The antibody Fv covers a mixed surface of helices and loops on its target, a DUF4375 domain-containing protein from Flavobacteriaceae. The helices present tyrosines and acidic side chains, flanked by a glycine-rich loop and a longer, largely polar one.

Target sequence: MENLISKALKKEQNAIIEITKFPDGGAAGYYDLGYILTQIIYRIGENDFYKILKEIPKSERNGFEELIAVGLEYGDNDYNGEMDNKRIETEFPKLFEILNK

Starting Fv: VH: QVQLKESGPGLVAPSQSLSITCTVSGFSLTSYGVNWIRQPPGKGLEWLGMILGSGLTIYNSALKSRLSITKDNSKSQVFLKMNSLQTDDTARYYCARPNRTRDARDGFAYWGQGTLVTVSA VL: DIQMTQTTSSLSASLGDRVTISCRASHDVGKSLNWYQQKPDGTLKLLIYYANNLYSGVPSRFSGSGSGTDYSLTISNLEQEDVATYFCQQSYSRIRTFGGGTKLEIK

The two are predicted to dock like this:
Amino acid sequence: MENLISKALKKEQNAIIEITKFPDGGAAGYYDLGYILTQIIYRIGENDFYKILKEIPKSERNGFEELIAVGLEYGDNDYNGEMDNKRIETEFPKLFEILNK
Amino acid sequence: QVQLKESGPGLVAPSQSLSITCTVSGFSLTSYGVNWIRQPPGKGLEWLGMILGSGLTIYNSALKSRLSITKDNSKSQVFLKMNSLQTDDTARYYCARPNRTRDARDGFAYWGQGTLVTVSA
Amino acid sequence: DIQMTQTTSSLSASLGDRVTISCRASHDVGKSLNWYQQKPDGTLKLLIYYANNLYSGVPSRFSGSGSGTDYSLTISNLEQEDVATYFCQQSYSRIRTFGGGTKLEIK
Repeated sequence: MENLISKALKKEQNAIIEITKFPDGGAAGYYDLGYILTQIIYRIGENDFYKILKEIPKSERNGFEELIAVGLEYGDNDYNGEMDNKRIETEFPKLFEILNK
Repeated sequence: QVQLKESGPGLVAPSQSLSITCTVSGFSLTSYGVNWIRQPPGKGLEWLGMILGSGLTIYNSALKSRLSITKDNSKSQVFLKMNSLQTDDTARYYCARPNRTRDARDGFAYWGQGTLVTVSA
Repeated sequence: DIQMTQTTSSLSASLGDRVTISCRASHDVGKSLNWYQQKPDGTLKLLIYYANNLYSGVPSRFSGSGSGTDYSLTISNLEQEDVATYFCQQSYSRIRTFGGGTKLEIK
């Protein structure tokens, strides 16, 4: 997982895809995976993540919206010790648009 | 104080649809997800699915084709609908809210009392 | 789906005993493992979350342990009120699953 996160922060497309497919029995649970993904989006920026996502074949985009939604809703992306309770439509409108086409 | 309460039909005929309402208080449905769990008489617990604060739904894969979870945030109500009922759908149906922590180490901290649904001719 | 197995379906013990209830996951669940008590009237309560954290208001005689695929609930100094069925449940995967339950009786 840590190697995938490092590559994803360098905007490597395959690493981002592999994070959404991380096999059961790994160190990160599904909701932790959502939080990791939203942290990556915040770090590299929505515009750069959008560019990467646009290059990913539509058939490989399964699960992105749900993971981002979980990460925004249950994650602590502002580090206040509470769930963010945020929505993809407002936080990442460009990602919401492309993932719902 | 957080409370959840299920209300259902009691007795339903086979092949019909089940509708159960979970009425919540002490928290906002836009801030917390609600989960549905059932327990057939004398058997264990089966997670059916959940609806997130956002309205996103996740369903038990074995039951996905027959389940629909929706909500009305303004009425503090979550709705479970299950189609094509059979006698083995007889169970006590619970709604539950997870523990809210950012650790994503959710336990179902708050449960309704459950409502018994019997599927019989 | 991750299968959760509680191999002991029923357990009988005496007041004051220490009992251990086991739970095995088909996959590593990363300590995202919860324990619930179901009283005979059907009432469900969270006991333990994240394998070993005691939920608020739960007596300290309850404890959880384990990692990977193997988890345990321990009840020390067994009391009459502990007559219940105990379920493990994983929160690791997208789809939540429960163990089959362990019914505890006092003889």

Numbering is sequential along each chain. Initially, the light chain meets target residues 24 to 31 and Glu66, CDR-H2 lies along the target helix from Glu66 to Tyr74, and CDR-H1 and CDR-H3 reach the polar loop beyond. However plausible, all structures and binding effects here are computed predictions, not measurements. Each candidate is compared with the baseline, the best design so far.

## Candidate 1

Heavy-chain p.Gly53Ala and p.Leu56Tyr, both in CDR-H2, are predicted to stabilize the complex. Leu56 packs against target Glu66, whereas the broader tyrosine also covers Glu65 and Ala69, which may explain the gain. Ala53 keeps the backbone hydrogen bond to target Glu73 but loses that to Arg87. The pose shifts, and neither substitution can be credited alone. Both enter the baseline.

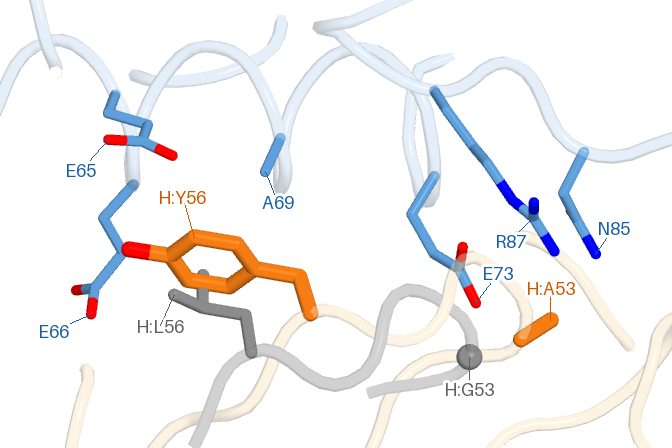
Heavy-chain p.Gly53Ala and p.Leu56Tyr, with old side chains gray, new ones orange, and target residues including Glu65, Glu66, Ala69 and Glu73 blue. Throughout, dashed lines are the polar contacts of just the one model drawn; the text goes by what most predictions agree on, which may be fewer bonds.

## Candidate 2

Heavy-chain p.Leu52Phe and p.Arg100His are predicted to destabilize the complex strongly, so the baseline stays. Leu52 rests against target Ala69 and Glu73, while Arg100 in CDR-H3 has no stable contact at this stage. Phenylalanine may crowd the helix, but no reliable pose emerges to show this.

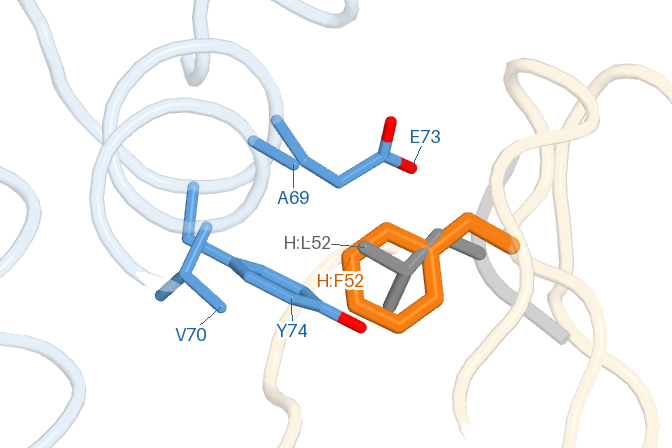
Heavy-chain p.Leu52Phe beside target Ala69, Val70, Glu73 and Tyr74.

## Candidate 3

Combining heavy-chain p.Ala53Pro and p.Thr101Val is predicted to destabilize the complex severely, and both are dropped. The new pose is uncertain, but proline lacks an amide hydrogen and probably cannot keep the backbone bond from Ala53 to target Glu73. Thr101 only grazes target Gly81 and Glu82.

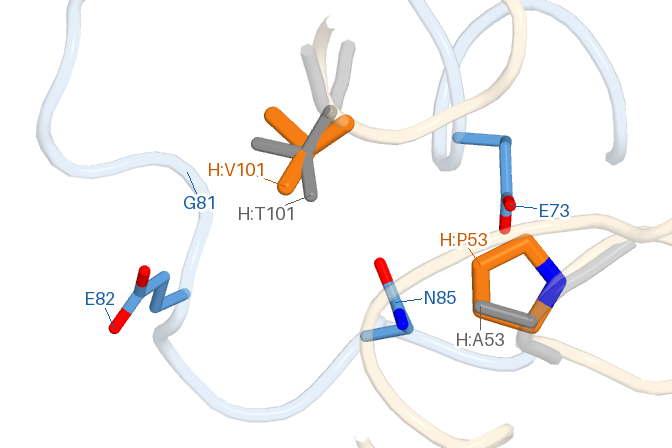
Heavy-chain p.Ala53Pro and p.Thr101Val, overlaid on the baseline pose near target Glu73, Gly81 and Glu82.

## Candidate 4

Together, heavy-chain p.Ser31Asp, p.Tyr32Val and p.Arg102Ile are predicted to stabilize the complex. In CDR-H1, Asp31 turns a faint contact with target Asn85 into a hydrogen bond, and Val32 brushes target Glu73 and Met83 where tyrosine has no steady partner. In CDR-H3, Arg102 lies against target Asp76; isoleucine adds packing with Gly81, Glu82 and Met83 and a backbone bond with Gly81. A closer fit to this loop plausibly underlies the joint gain, and all three are carried forward.

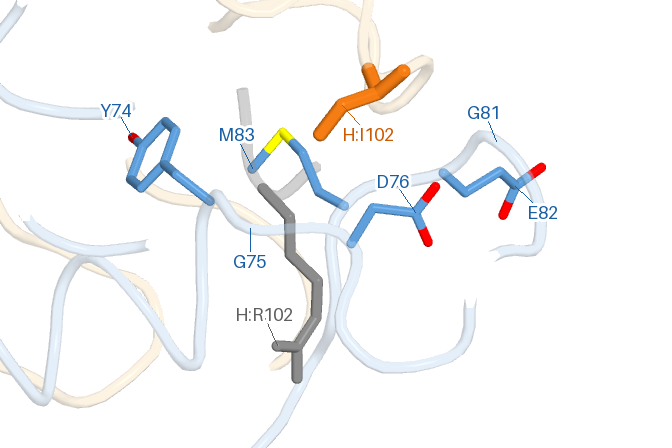
Heavy-chain p.Arg102Ile near target Asp76, Gly81, Glu82 and Met83, with the old binder overlaid on the new pose.

## Candidate 5

Heavy-chain p.Gly33Met in CDR-H1 is predicted to destabilize the complex greatly and is discarded. Glycine skims target Glu73 and Tyr74. Methionine packs against Tyr74, but heavy-chain Arg105 loses its packing there and heavy-chain Leu52 loses target Val70. The added side chain seems to displace its neighbours.

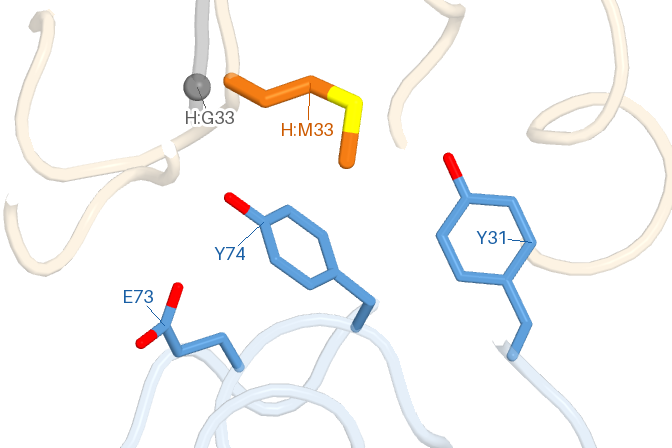
Heavy-chain p.Gly33Met beside target Tyr31, Glu73 and Tyr74.

## Candidate 6

Pairing heavy-chain p.Ile58Ala with light-chain p.Arg94Ser is predicted to destabilize the complex sharply; neither is kept. Ile58 packs against target Glu66, while Arg94 in CDR-L3 forms a salt bridge with that glutamate and leans on target Tyr30. The shorter replacements presumably forfeit these contacts, although their pose is unresolved.

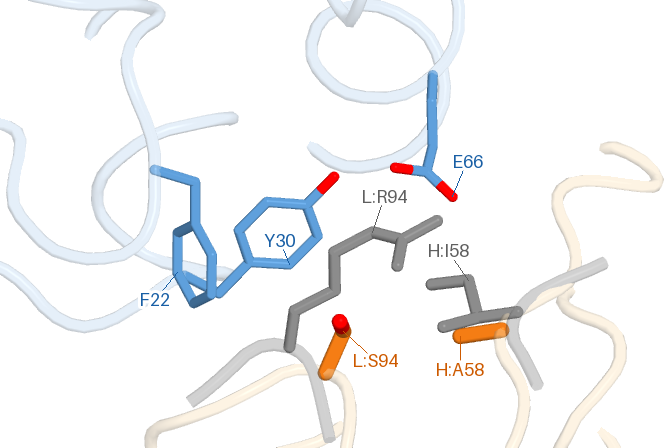
Heavy-chain p.Ile58Ala and light-chain p.Arg94Ser, overlaid on the baseline pose near target Tyr30 and Glu66.

## Candidate 7

Heavy-chain p.Thr30Tyr, p.Asp31Tyr and p.Arg100Leu are predicted to destabilize the complex strongly, leaving the baseline unchanged. The Thr30 backbone bonds to target Asn85 and Arg87, and Asp31 to Asn85. Arg100 now makes a salt bridge with target Glu82 and both packs against and hydrogen-bonds to Met83. Leucine cannot supply that charge, but without a dependable pose the cause remains open.

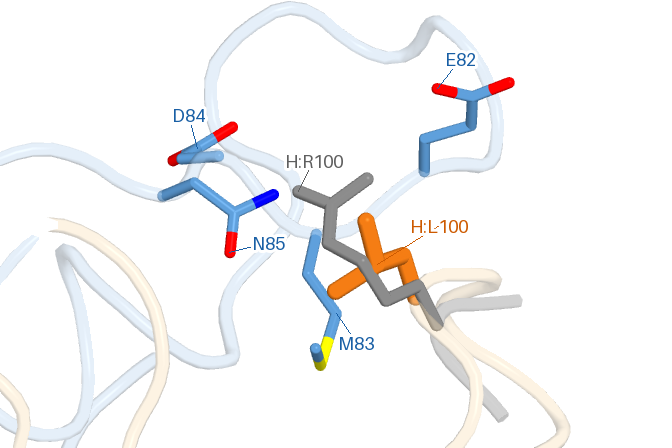
Heavy-chain p.Arg100Leu beside target Glu82, Met83, Asp84 and Asn85.

## Candidate 8

Heavy-chain p.Asp106Leu in CDR-H3 is predicted to stabilize the complex greatly. Aspartate hardly reaches target Tyr31, whereas leucine packs against both Tyr31 and Tyr74. These rings likely suit a hydrocarbon better than a carboxylate, which is costly to strip of water. Among other adjustments, heavy-chain Met50 regains target Tyr31, and heavy-chain Gly33 replaces Ser54 as a hydrogen-bond partner of target Glu73. Leu106 joins the baseline.

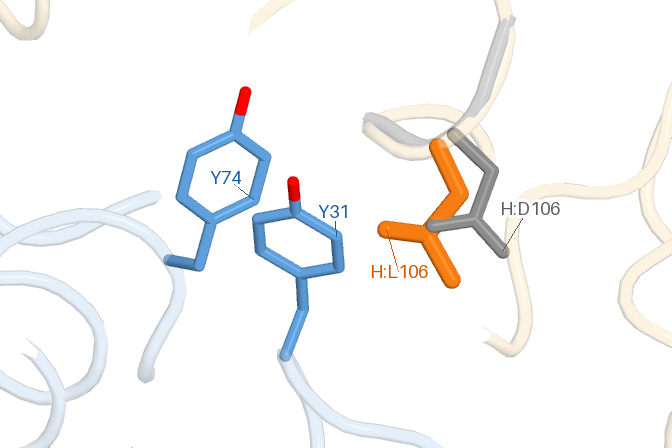
Heavy-chain p.Asp106Leu beside target Tyr31 and Tyr74.

## Candidate 9

The set of heavy-chain p.Met50Val, p.Ser54Glu and p.Pro98Thr is predicted to destabilize the complex severely and is dropped. Met50 lies against target Tyr31 and Tyr74, and Ser54 against target Arg87, while Pro98 grazes target Tyr74 and Met83. Valine may be too short for the tyrosines, and no trustworthy pose shows whether glutamate pairs with the arginine.

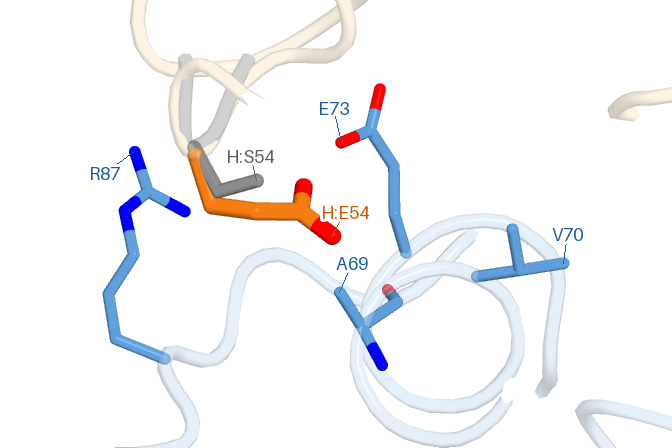
Heavy-chain p.Ser54Glu, overlaid on the baseline pose near target Ala69, Glu73 and Arg87.

## Candidate 10

Heavy-chain p.Ala53Trp and p.Thr101Ser are predicted to destabilize the complex sharply, so the baseline holds. Ala53 now bonds through its backbone to target Glu73 and Arg87. Tryptophan loses the Arg87 bond but adds hydrogen bonding to Glu73 and packing with target Glu73 and Lys86. Ser101 gives up faint contacts with target Gly81 and Glu82. These changes do not readily explain so large a loss.

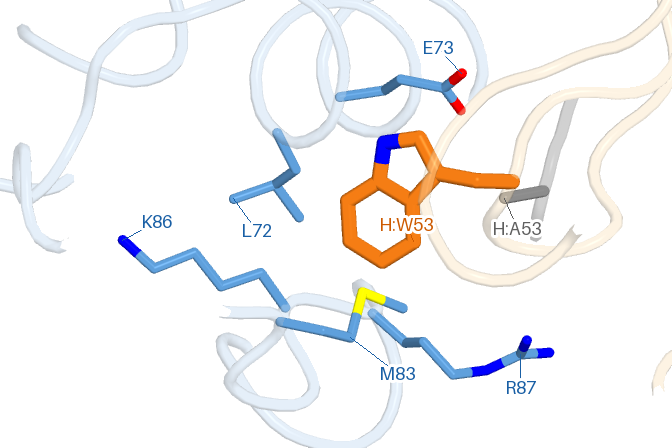
Heavy-chain p.Ala53Trp beside target Glu73, Lys86 and Arg87.

## Candidate 11

On its own, heavy-chain p.Asn99Leu is predicted to destabilize the complex strongly and is set aside. Asn99 only brushes target Met83, and the variant has no reliable pose, so contacts offer little explanation. Asparagine may instead help shape CDR-H3.

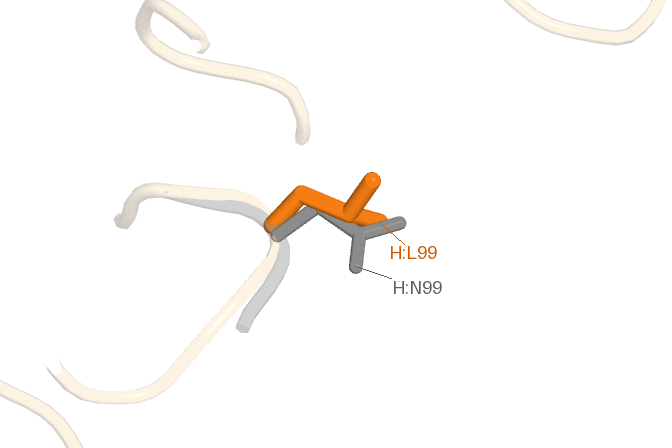
Heavy-chain p.Asn99Leu, overlaid on the baseline pose, with no target residue close enough to draw.

## Candidate 12

Heavy-chain p.Ile58Phe and p.Ile102Pro are predicted to destabilize the complex and are not retained. Phenylalanine extends the packing at position 58 from target Glu66 to Tyr30, Tyr31 and Val70 as well. Pro102 still lies on the polar loop but lacks isoleucine's backbone bond with target Gly81, a loss that may outweigh the wider packing.

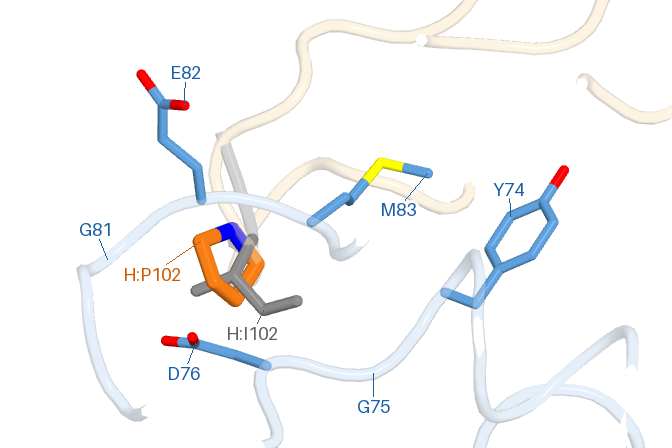
Heavy-chain p.Ile102Pro beside target Gly75, Asp76, Gly81 and Glu82.

## Candidate 13

Heavy-chain p.Arg100His, with light-chain p.Tyr92Gln and p.Arg94Ile, is predicted to destabilize the complex greatly; the baseline stands. Tyr92 in CDR-L3 lies along target Ala27 to Gly29 and hydrogen-bonds to that loop's backbone. Losing its ring, along with the arginines' salt bridges to target Glu82 and Glu66, could account for the result, though the new pose is uncertain.

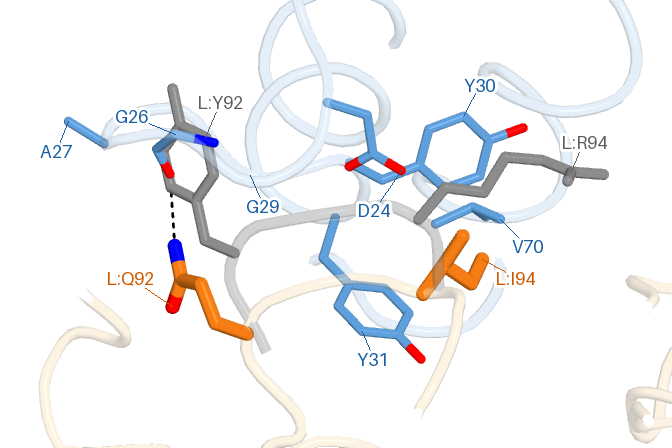
Light-chain p.Tyr92Gln and p.Arg94Ile beside target Gly26, Ala27, Gly29, Tyr30 and Tyr31.

## Candidate 14

Introducing heavy-chain p.Ser54Trp and light-chain p.Ser32Trp is predicted to destabilize the complex severely, and both are discarded. Trp54 keeps serine's contact with target Arg87 and adds Ala69 and Ile88, but heavy-chain Leu52 loses target Val70, perhaps through crowding. In CDR-L1, either residue at position 32 merely skims target Asp32.

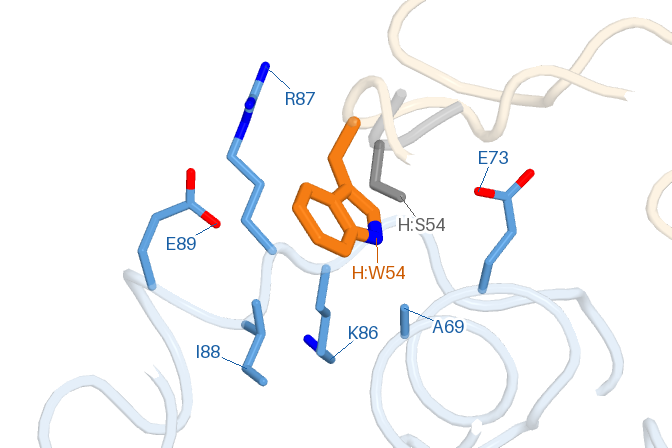
Heavy-chain p.Ser54Trp beside target Ala69, Arg87 and Ile88.

## Candidate 15

Heavy-chain p.Asn99Leu, p.Arg100Tyr and p.Ile102Lys are predicted to destabilize the complex strongly; none is kept. Tyr100 bonds to target Glu73 and packs against Tyr74 and Met83, but loses arginine's salt bridge and hydrogen bonds to the polar loop. Lys102 only grazes the residues it meets, lacking isoleucine's bond with target Gly81, and Leu99 has no steady contact. CDR-H3 appears to loosen its hold.

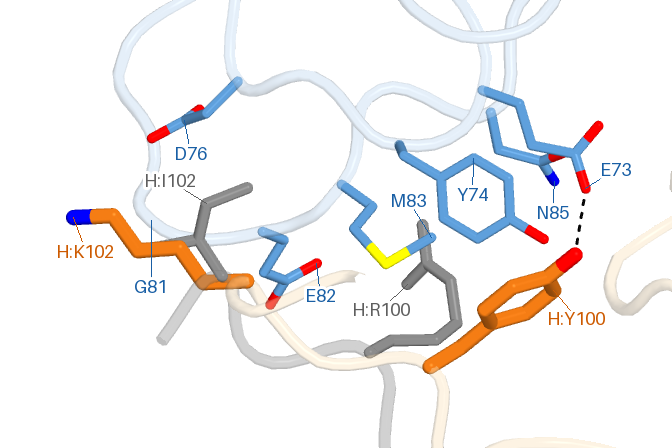
Heavy-chain p.Arg100Tyr and p.Ile102Lys beside target Glu73, Tyr74, Gly81, Glu82 and Met83.

## Candidate 16

Heavy-chain p.Val32Tyr and p.Ile102Pro, with light-chain p.Arg94Ser, are predicted to destabilize the complex sharply and are dropped. Val32 scarcely meets target Glu73. No dependable pose emerges, but proline probably again removes the bond with target Gly81, and serine cannot form the salt bridge to target Glu66.

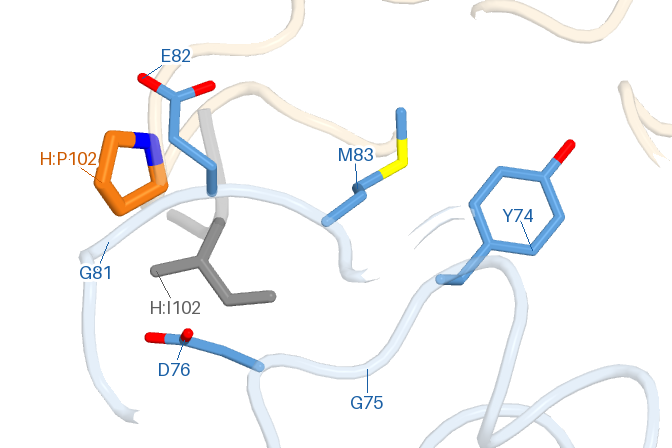
Heavy-chain p.Ile102Pro near target Asp76, Gly81, Glu82 and Met83.

## The resulting design

Candidate 8 is the best overall and is predicted to form a far more stable complex than the starting Fv. It carries heavy-chain p.Ser31Asp, p.Tyr32Val, p.Gly53Ala, p.Leu56Tyr, p.Arg102Ile and p.Asp106Leu.

Final Fv: VH: QVQLKESGPGLVAPSQSLSITCTVSGFSLTDVGVNWIRQPPGKGLEWLGMILASGYTIYNSALKSRLSITKDNSKSQVFLKMNSLQTDDTARYYCARPNRTIDARLGFAYWGQGTLVTVSA VL: DIQMTQTTSSLSASLGDRVTISCRASHDVGKSLNWYQQKPDGTLKLLIYYANNLYSGVPSRFSGSGSGTDYSLTISNLEQEDVATYFCQQSYSRIRTFGGGTKLEIK

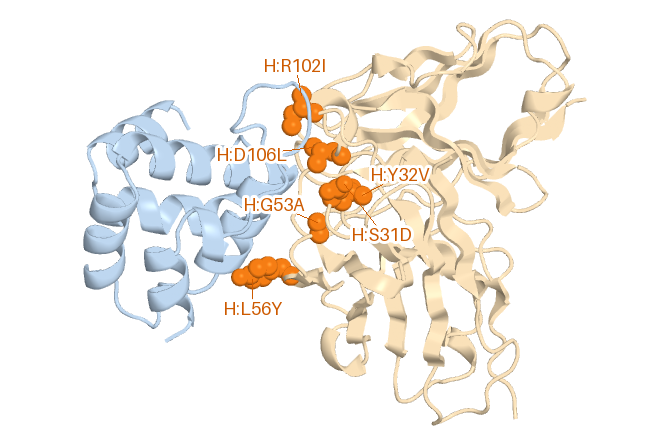
The whole final complex, with the target pale blue, the binder pale orange and side chains that differ from the start as orange spheres.

The predictions favor hydrophobic side chains against target Tyr31 and Tyr74, supplied by heavy-chain Met50 and by Leu106, the only gain traced to a single substitution. Along the target helix, they favor heavy-chain Leu52 and Ile58 with an aromatic at 56. The polar loop is best met by heavy-chain Asp31 for hydrogen bonding, Arg100 for positive charge and Ile102 for packing with a backbone free to bond. Light-chain Tyr92 covers the glycine-rich loop, while light-chain Arg94 and Arg96 engage target Glu66 and Tyr31. Most of these preferences rest on modelled contacts and grouped substitutions.

The predictions also favor keeping heavy-chain Gly33 and Asn99, despite their modest contacts. More tentatively, they argue against bulky residues at heavy-chain 52 to 54, proline at heavy-chain 53 or 102, and removing the arginines that pair with target Glu66 and Glu82.